# Side-chain swaps in a minibinder against a prophage protein

The target was a prophage protein from Bacillota.

Target sequence: MLKVNGVVIATPKTFKVTISDLDGESNRNAKGELIRDRIAVKRKLECEWPPLTMAEISAILQAVKDIYFQVEYPDPMEGTMVTKTFYVGDRTSPMYRNNNGNILWEGLSMNFIEK

Starting binder sequence: DPELSEDELIKVFEKLMRLMMGEPKTENAKKSIEAALKILKRQAKTNPKIREMYEIMKKMYKSLFQ

Computed backbone of the complex, before any changes:
Amino acid sequence: MLKVNGVVIATPKTFKVTISDLDGESNRNAKGELIRDRIAVKRKLECEWPPLTMAEISAILQAVKDIYFQVEYPDPMEGTMVTKTFYVGDRTSPMYRNNNGNILWEGLSMNFIEK
Amino acid sequence: DPELSEDELIKVFEKLMRLMMGEPKTENAKKSIEAALKILKRQAKTNPKIREMYEIMKKMYKSLFQ
Repeated sequence: MLKVNGVVIATPKTFKVTISDLDGESNRNAKGELIRDRIAVKRKLECEWPPLTMAEISAILQAVKDIYFQVEYPDPMEGTMVTKTFYVGDRTSPMYRNNNGNILWEGLSMNFIEK
Repeated sequence: DPELSEDELIKVFEKLMRLMMGEPKTENAKKSIEAALKILKRQAKTNPKIREMYEIMKKMYKSLFQ
């Protein structure tokens, strides 16, 4: 279950957390031990949605309308639900489908990148 | 004021969605969205499903672009 700024949005069919280390230059000390200059540890949340109704996709887009927003999600590194600040990186525009008179939006995906 | 084909309506909705998702929120994007909403408003007069979708799109536009 994902919350954006405290609001539950439609559940992705695929949800992946990527954890990336951002390091500076690595050096070895006089003993040959690796010394890493850790700059940051960043999360990327990769979300793909099932076909969405107009109301569902509207709620997602409105929830992430600001440049930065908070996301509550299950974090594998922390082993618990956490809240962090993200922005939208890569995204796909979904395709319109007419399913027996019902309009659905298929193929929405978004990457949330930690601030 | 001709009625749009289903294919033409699909193109209007997809264009609206691309514009709503696009960055940056330029004046050209606003003008394009407003033009597409006018088209949908006309079609909504005779089609309740289009009216429902139009109202949601209009609300989304106001929320995203103010």

All structures and binding outcomes here are predictions, with no measurements behind them.

Round 1. The binder swap M17→I raised predicted affinity sharply. In helix 1, methionine had rested against target I57, P94 and W105; isoleucine kept these partners and added M54. Its neighbours shifted too: binder I10, F13 and E14 gained contact with target I103, M54 and M95 respectively, while some packing on target Y96 and a hydrogen bond to N98 disappeared. The stiffer, branched side chain may have seated the helix better on this nonpolar patch. The variant became the parent sequence, the best design so far and the basis for further swaps.

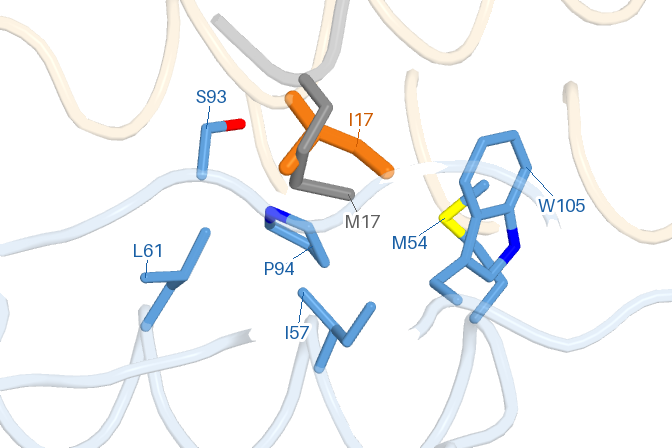
M17→I, with the old side chain gray, the new one orange, and target residues including M54, I57, P94 and W105 blue. The close-ups each come from a single predicted structure, whose polar contacts are dashed; the text goes by what most predictions agree on, which may be fewer bonds.

Round 2. With I56→V, predicted affinity fell steeply. Isoleucine in binder helix 3 had covered target M54 and A55, whereas valine, one carbon smaller, reached only M54. Hydrogen bonds from binder K49 to the target G101 backbone and from binder S63 to target Q62 also vanished, suggesting that a small loss of bulk had unsettled the helix. I56 was retained.

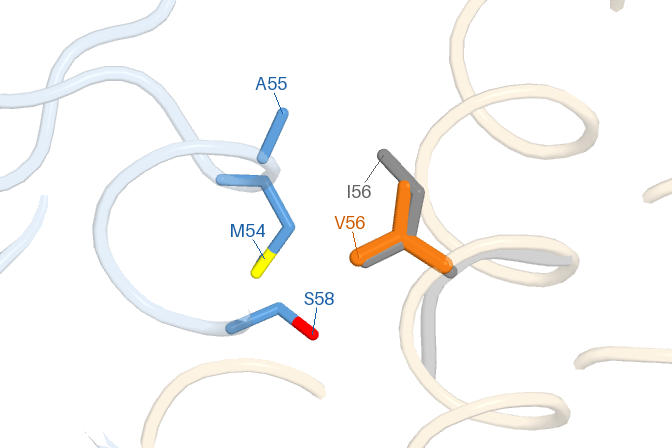
I56→V beside target M54, A55 and S58.

Round 3. I10→V was predicted to diminish binding greatly. From helix 1, isoleucine had touched target Y96, I103 and W105, but valine met only Y96. Binder E14, I17 and R18 also lost contact with target M95, I57 and S93 respectively. The extra carbon probably helped fill the space beside the target's aromatic rings, and the parent sequence kept it.

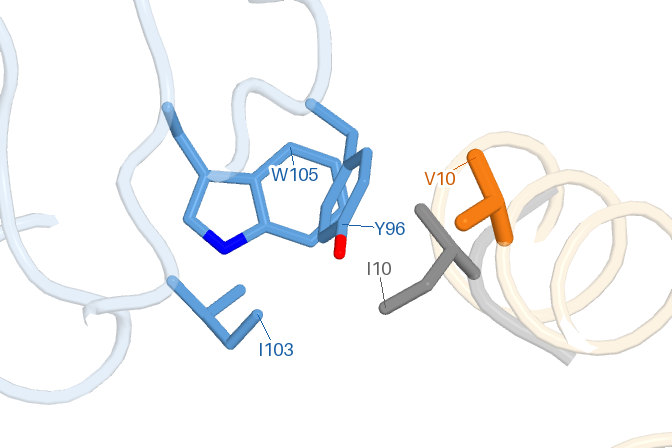
I10→V with target Y96, I103 and W105.

Round 4. After I56→D, predicted affinity fell, and the swap was dropped. Aspartate still lay against target M54 and A55, and added hydrogen bonds to the A55 backbone and, through its own backbone, to target S58. Elsewhere, binder M53 reached target W105, while binder S63 lost its hydrogen bond to target K65. The cost of stripping water from a carboxylate may have outweighed the new bonds, although keeping A55 covered might explain why aspartate fared less badly than valine.

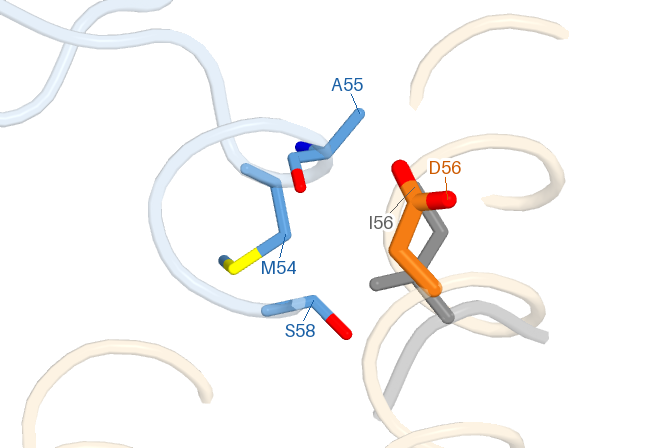
I56→D near target M54, A55 and S58.

Round 5. Pairing M21→E with I56→Y lowered predicted affinity drastically. Binder M21, in helix 1, had nestled among target L61, R91, S93 and L108, with its backbone hydrogen-bonded to R91, while binder I56 had covered target M54 and A55. The variant could not be placed reliably on the target and was discarded. A charge in a partly nonpolar site or an oversized ring could have been responsible, but the effects could not be separated.

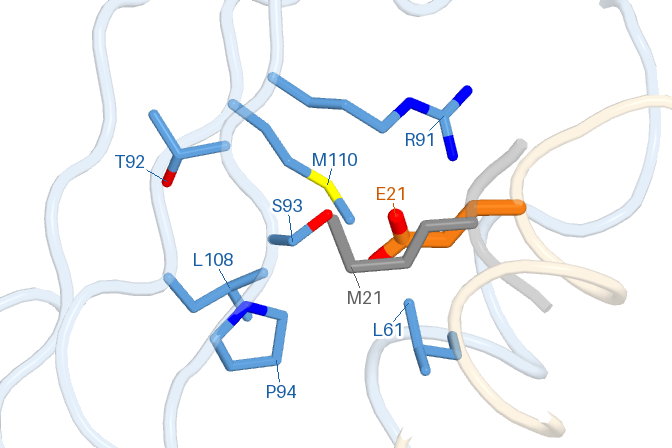
M21→E among target residues including L61, R91, S93 and L108.

Round 6. Together, D1→S and M20→F were predicted to boost binding. Binder position 1, in a loop, had no lasting target partner in either form, and position 20 in helix 1 only grazed target L61 before and after. Binder M60 took over from S63 in packing against target Q62. These small shifts did not explain the gain or show which swap mattered. Both entered the parent sequence.

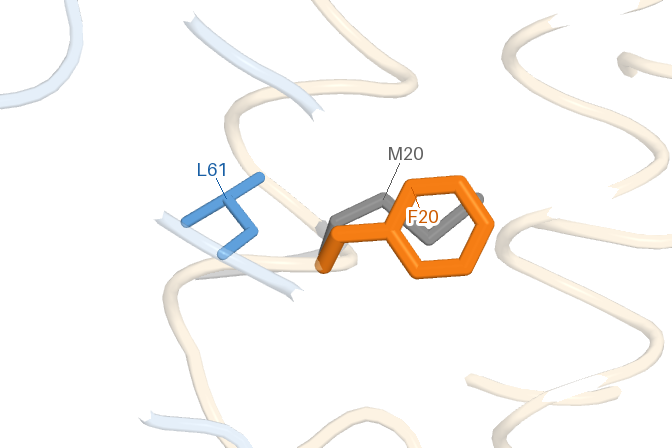
M20→F next to target L61.

Round 7. L40→I left predicted affinity essentially unchanged. This position in binder helix 2 made no persistent contact with the target as either residue, so exchanging one nonpolar isomer for another presumably mattered little to the interface. The parent sequence kept L40.

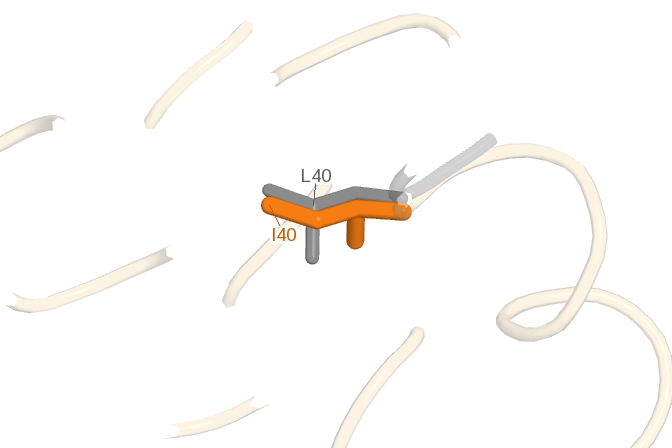
L40→I, with no target residue near enough to be drawn.

Round 8. On swapping M21→H, predicted affinity fell sharply. Methionine had fitted against target L61, R91, T92, S93 and L108, with a backbone hydrogen bond to R91; histidine yielded no dependable model of the complex. A rigid, polar ring probably could not follow a surface suited to a flexible, nonpolar chain. This swap showed that position 21 was sensitive on its own, and M21 stayed.

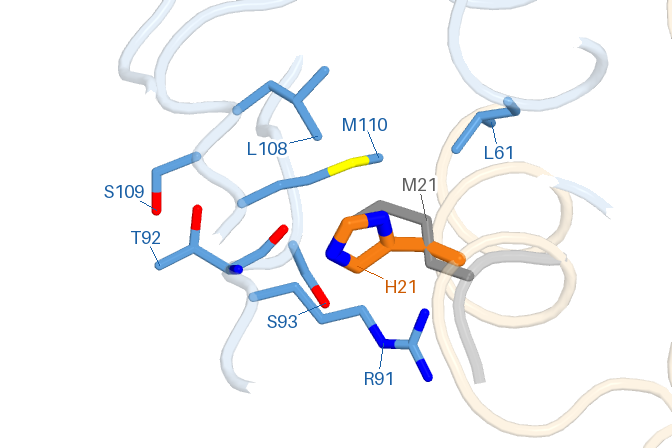
M21→H amid target residues including L61, R91, T92, S93 and L108.

Round 9. With K15→Y and M60→T, predicted affinity rose. Binder position 15 had no regular target partner before or after. In helix 3, M60 had leaned on target L61 and Q62; threonine kept L61 and formed a hydrogen bond to target S58. Binder F20 now settled against target L61, and binder S63 against target Q62. Threonine's hydroxyl and methyl groups plausibly suited this mixed polar and nonpolar surface, though the swap was not tested alone. Both changes were carried forward.

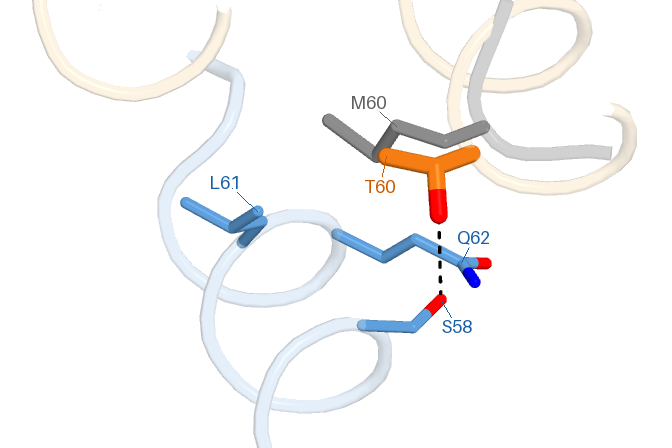
M60→T with target S58, L61 and Q62.

Round 10. The combination of E14→L and K59→S was predicted to diminish binding. Binder E14, in helix 1, had lain against target M95 and W105 and hydrogen-bonded to the Y96 backbone. Leucine, whose side chain cannot form such a bond, kept only W105. In helix 3, S59 gained a hydrogen bond to target Q62 and binder M57 touched target S58, but these additions apparently failed to offset the losses. Neither swap was kept.

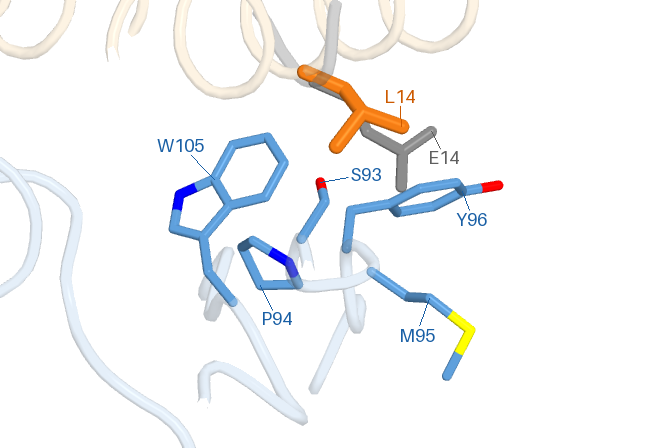
E14→L beside target residues including M95, Y96 and W105.

Round 11. Y15→E and N28→E made no appreciable difference to predicted affinity. Neither binder position, in helices 1 and 2 respectively, engaged the target consistently before or after, and the parent sequence stood. That tyrosine could be replaced so easily hinted that T60 had contributed more to the gain in round 9.

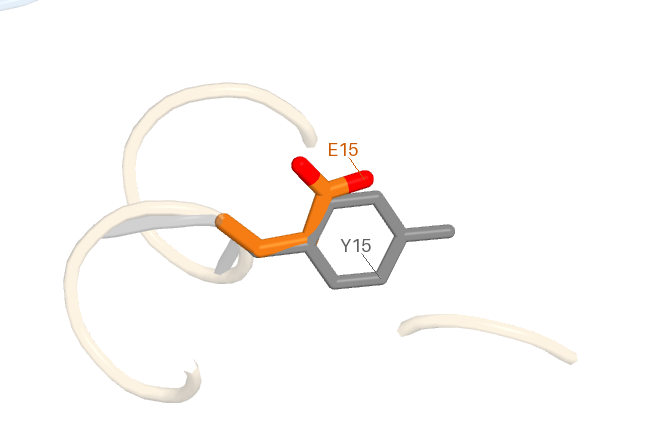
Y15→E, with no target residue within drawing range.

Round 12. F13→R sent predicted affinity far lower. The phenylalanine ring in binder helix 1 had pressed against target M54 and W105, and with arginine the binder's position became uncertain. A charged group that prefers water was probably a poor substitute for an aromatic ring in this hydrophobic cluster. F13 remained.

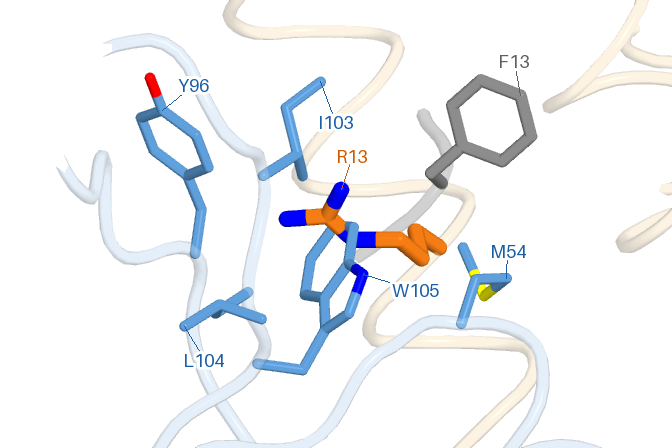
F13→R, overlaid on the parent's pose, with target residues including M54, Y96 and W105.

Round 13. Under F20→Y and G22→N, predicted affinity held roughly level. In helix 1, tyrosine met target L61 as phenylalanine had, and asparagine, like glycine, only brushed target R91. Binder M57 picked up a contact with target S58. These peripheral positions seemed to accept added polar groups without profiting from them, and the swaps were not adopted.

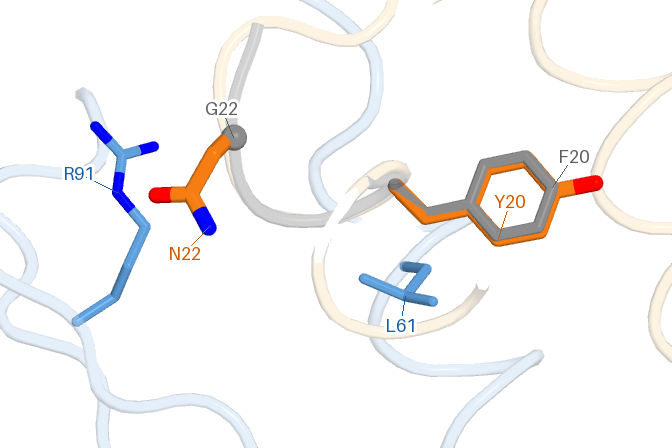
F20→Y and G22→N with target L61 and R91.

Round 14. K49→R combined with M57→E was predicted to diminish binding severely. In binder helix 3, K49 had touched target I103, and binder M57 had touched target M54. The variant had no trustworthy bound arrangement and was set aside. Since arginine preserved lysine's charge, placing glutamate against a target methionine was the likelier cause, although neither swap was tried separately.

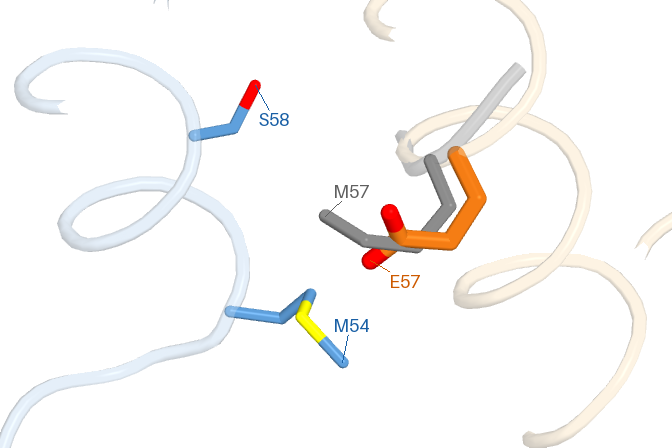
M57→E, overlaid on the parent's pose, near target M54 and S58.

Round 15. E14→T brought a fall in predicted affinity. Threonine both touched and hydrogen-bonded to target W105, but lacked glutamate's contact with target M95 and its bond to the Y96 backbone. Binder S63 also lost its backbone hydrogen bond to target K65. Taken with round 10, this suggested that position 14 needed reach as well as polarity, and E14 was kept.

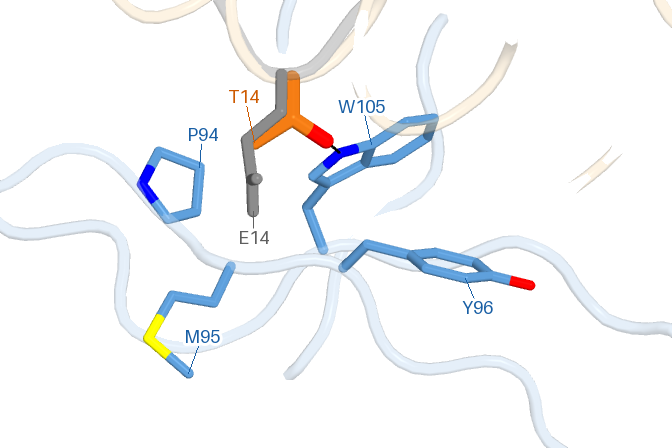
E14→T beside target P94, M95, Y96 and W105.

Round 16. When Y15→R accompanied I17→M, predicted affinity fell. Binder position 15 still had no stable partner, and methionine touched target M54, I57, P94 and W105 just as isoleucine had. However, binder I10, F13 and E14 lost the contacts gained in round 1, with F13 and E14 returning to target Y96, while binder M57 reached target W105. This reversal supported the idea that isoleucine acted through the seating of helix 1. The parent sequence was unchanged.

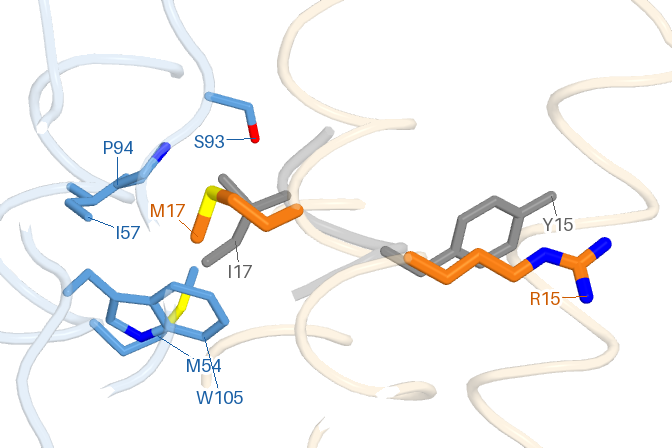
I17→M and Y15→R with target M54, I57, S93, P94 and W105.

Round 17. I17→R and K49→E together caused a steep fall in predicted affinity. Binder I17 had occupied the patch formed by target M54, I57, P94 and W105, and binder K49 had lain along target I103. No reliable complex emerged, and both swaps were rejected. Burying arginine in so nonpolar a site was probably costly, though the charge reversal at position 49 may have contributed.

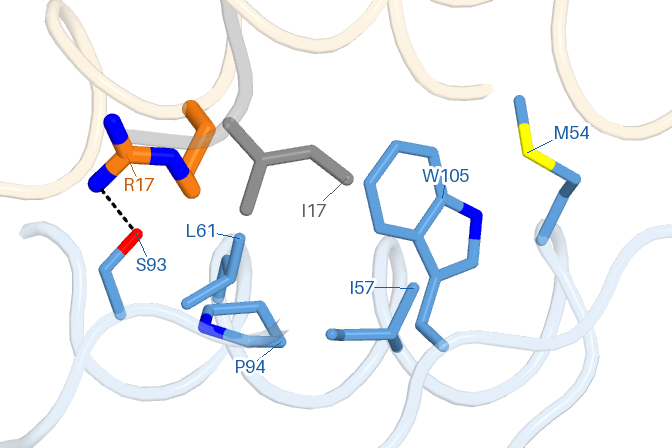
I17→R among target residues including M54, I57, P94 and W105.

Round 18. T60→R with L64→M was predicted to diminish binding greatly. In helix 3, T60 had hydrogen-bonded to target S58 and touched target L61, while binder L64 had rested on target K65. The variant's placement was too uncertain to assign contacts. Arginine may have crowded the site or been repelled by target K65, but a role for M64 in the binder could not be excluded. Neither swap was retained.

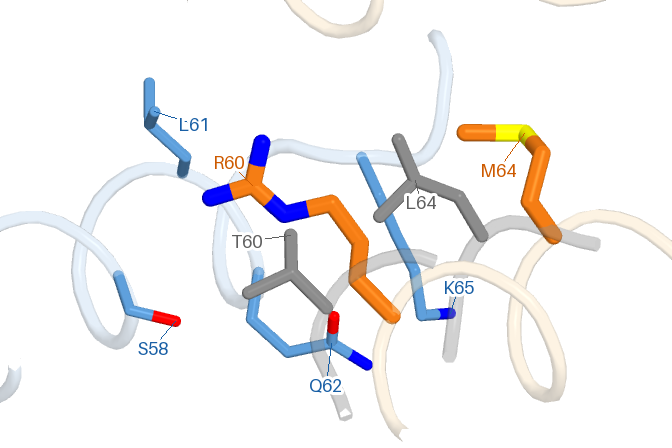
T60→R and L64→M with target S58, L61, Q62 and K65.

The best design overall came from round 9. It carried D1→S, K15→Y, M17→I, M20→F and M60→T, and its predicted affinity was far above that of the starting binder, with a confidently modelled interface.

Final binder sequence: SPELSEDELIKVFEYLIRLFMGEPKTENAKKSIEAALKILKRQAKTNPKIREMYEIMKKTYKSLFQ

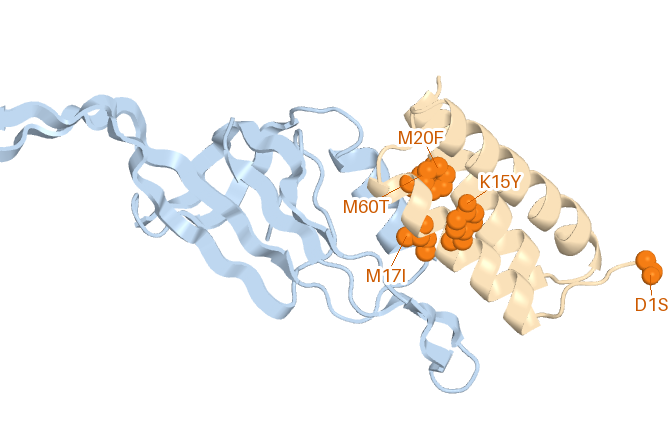
The final complex, with the target pale blue, the binder pale orange and the side chains that differ from the start as orange spheres.

The predictions favored a binder that laid closely fitted nonpolar side chains from helices 1 and 3 over the target surface around M54, I57, P94, Y96, I103 and W105. On helix 1, this meant isoleucine rather than valine at position 10, phenylalanine at 13, isoleucine rather than methionine at 17, and a flexible methionine at 21, beside target R91 and L108. On helix 3, it meant isoleucine at 56 and, less certainly, methionine at 57.

Polar residues were favored at particular sites: glutamate at binder position 14, long enough to reach the target Y96 backbone, and probably threonine at 60, facing target S58. Binder position 20 accepted either phenylalanine or tyrosine, and positions 15, 22, 28 and 40 tolerated the changes tried there.

The predictions argued against shortening the isoleucines at binder positions 10 and 56, putting histidine at 21, or bringing charge into the hydrophobic contacts. New hydrogen bonds alone were a poor guide, since variants at positions 14 and 56 gained them and still lost predicted affinity.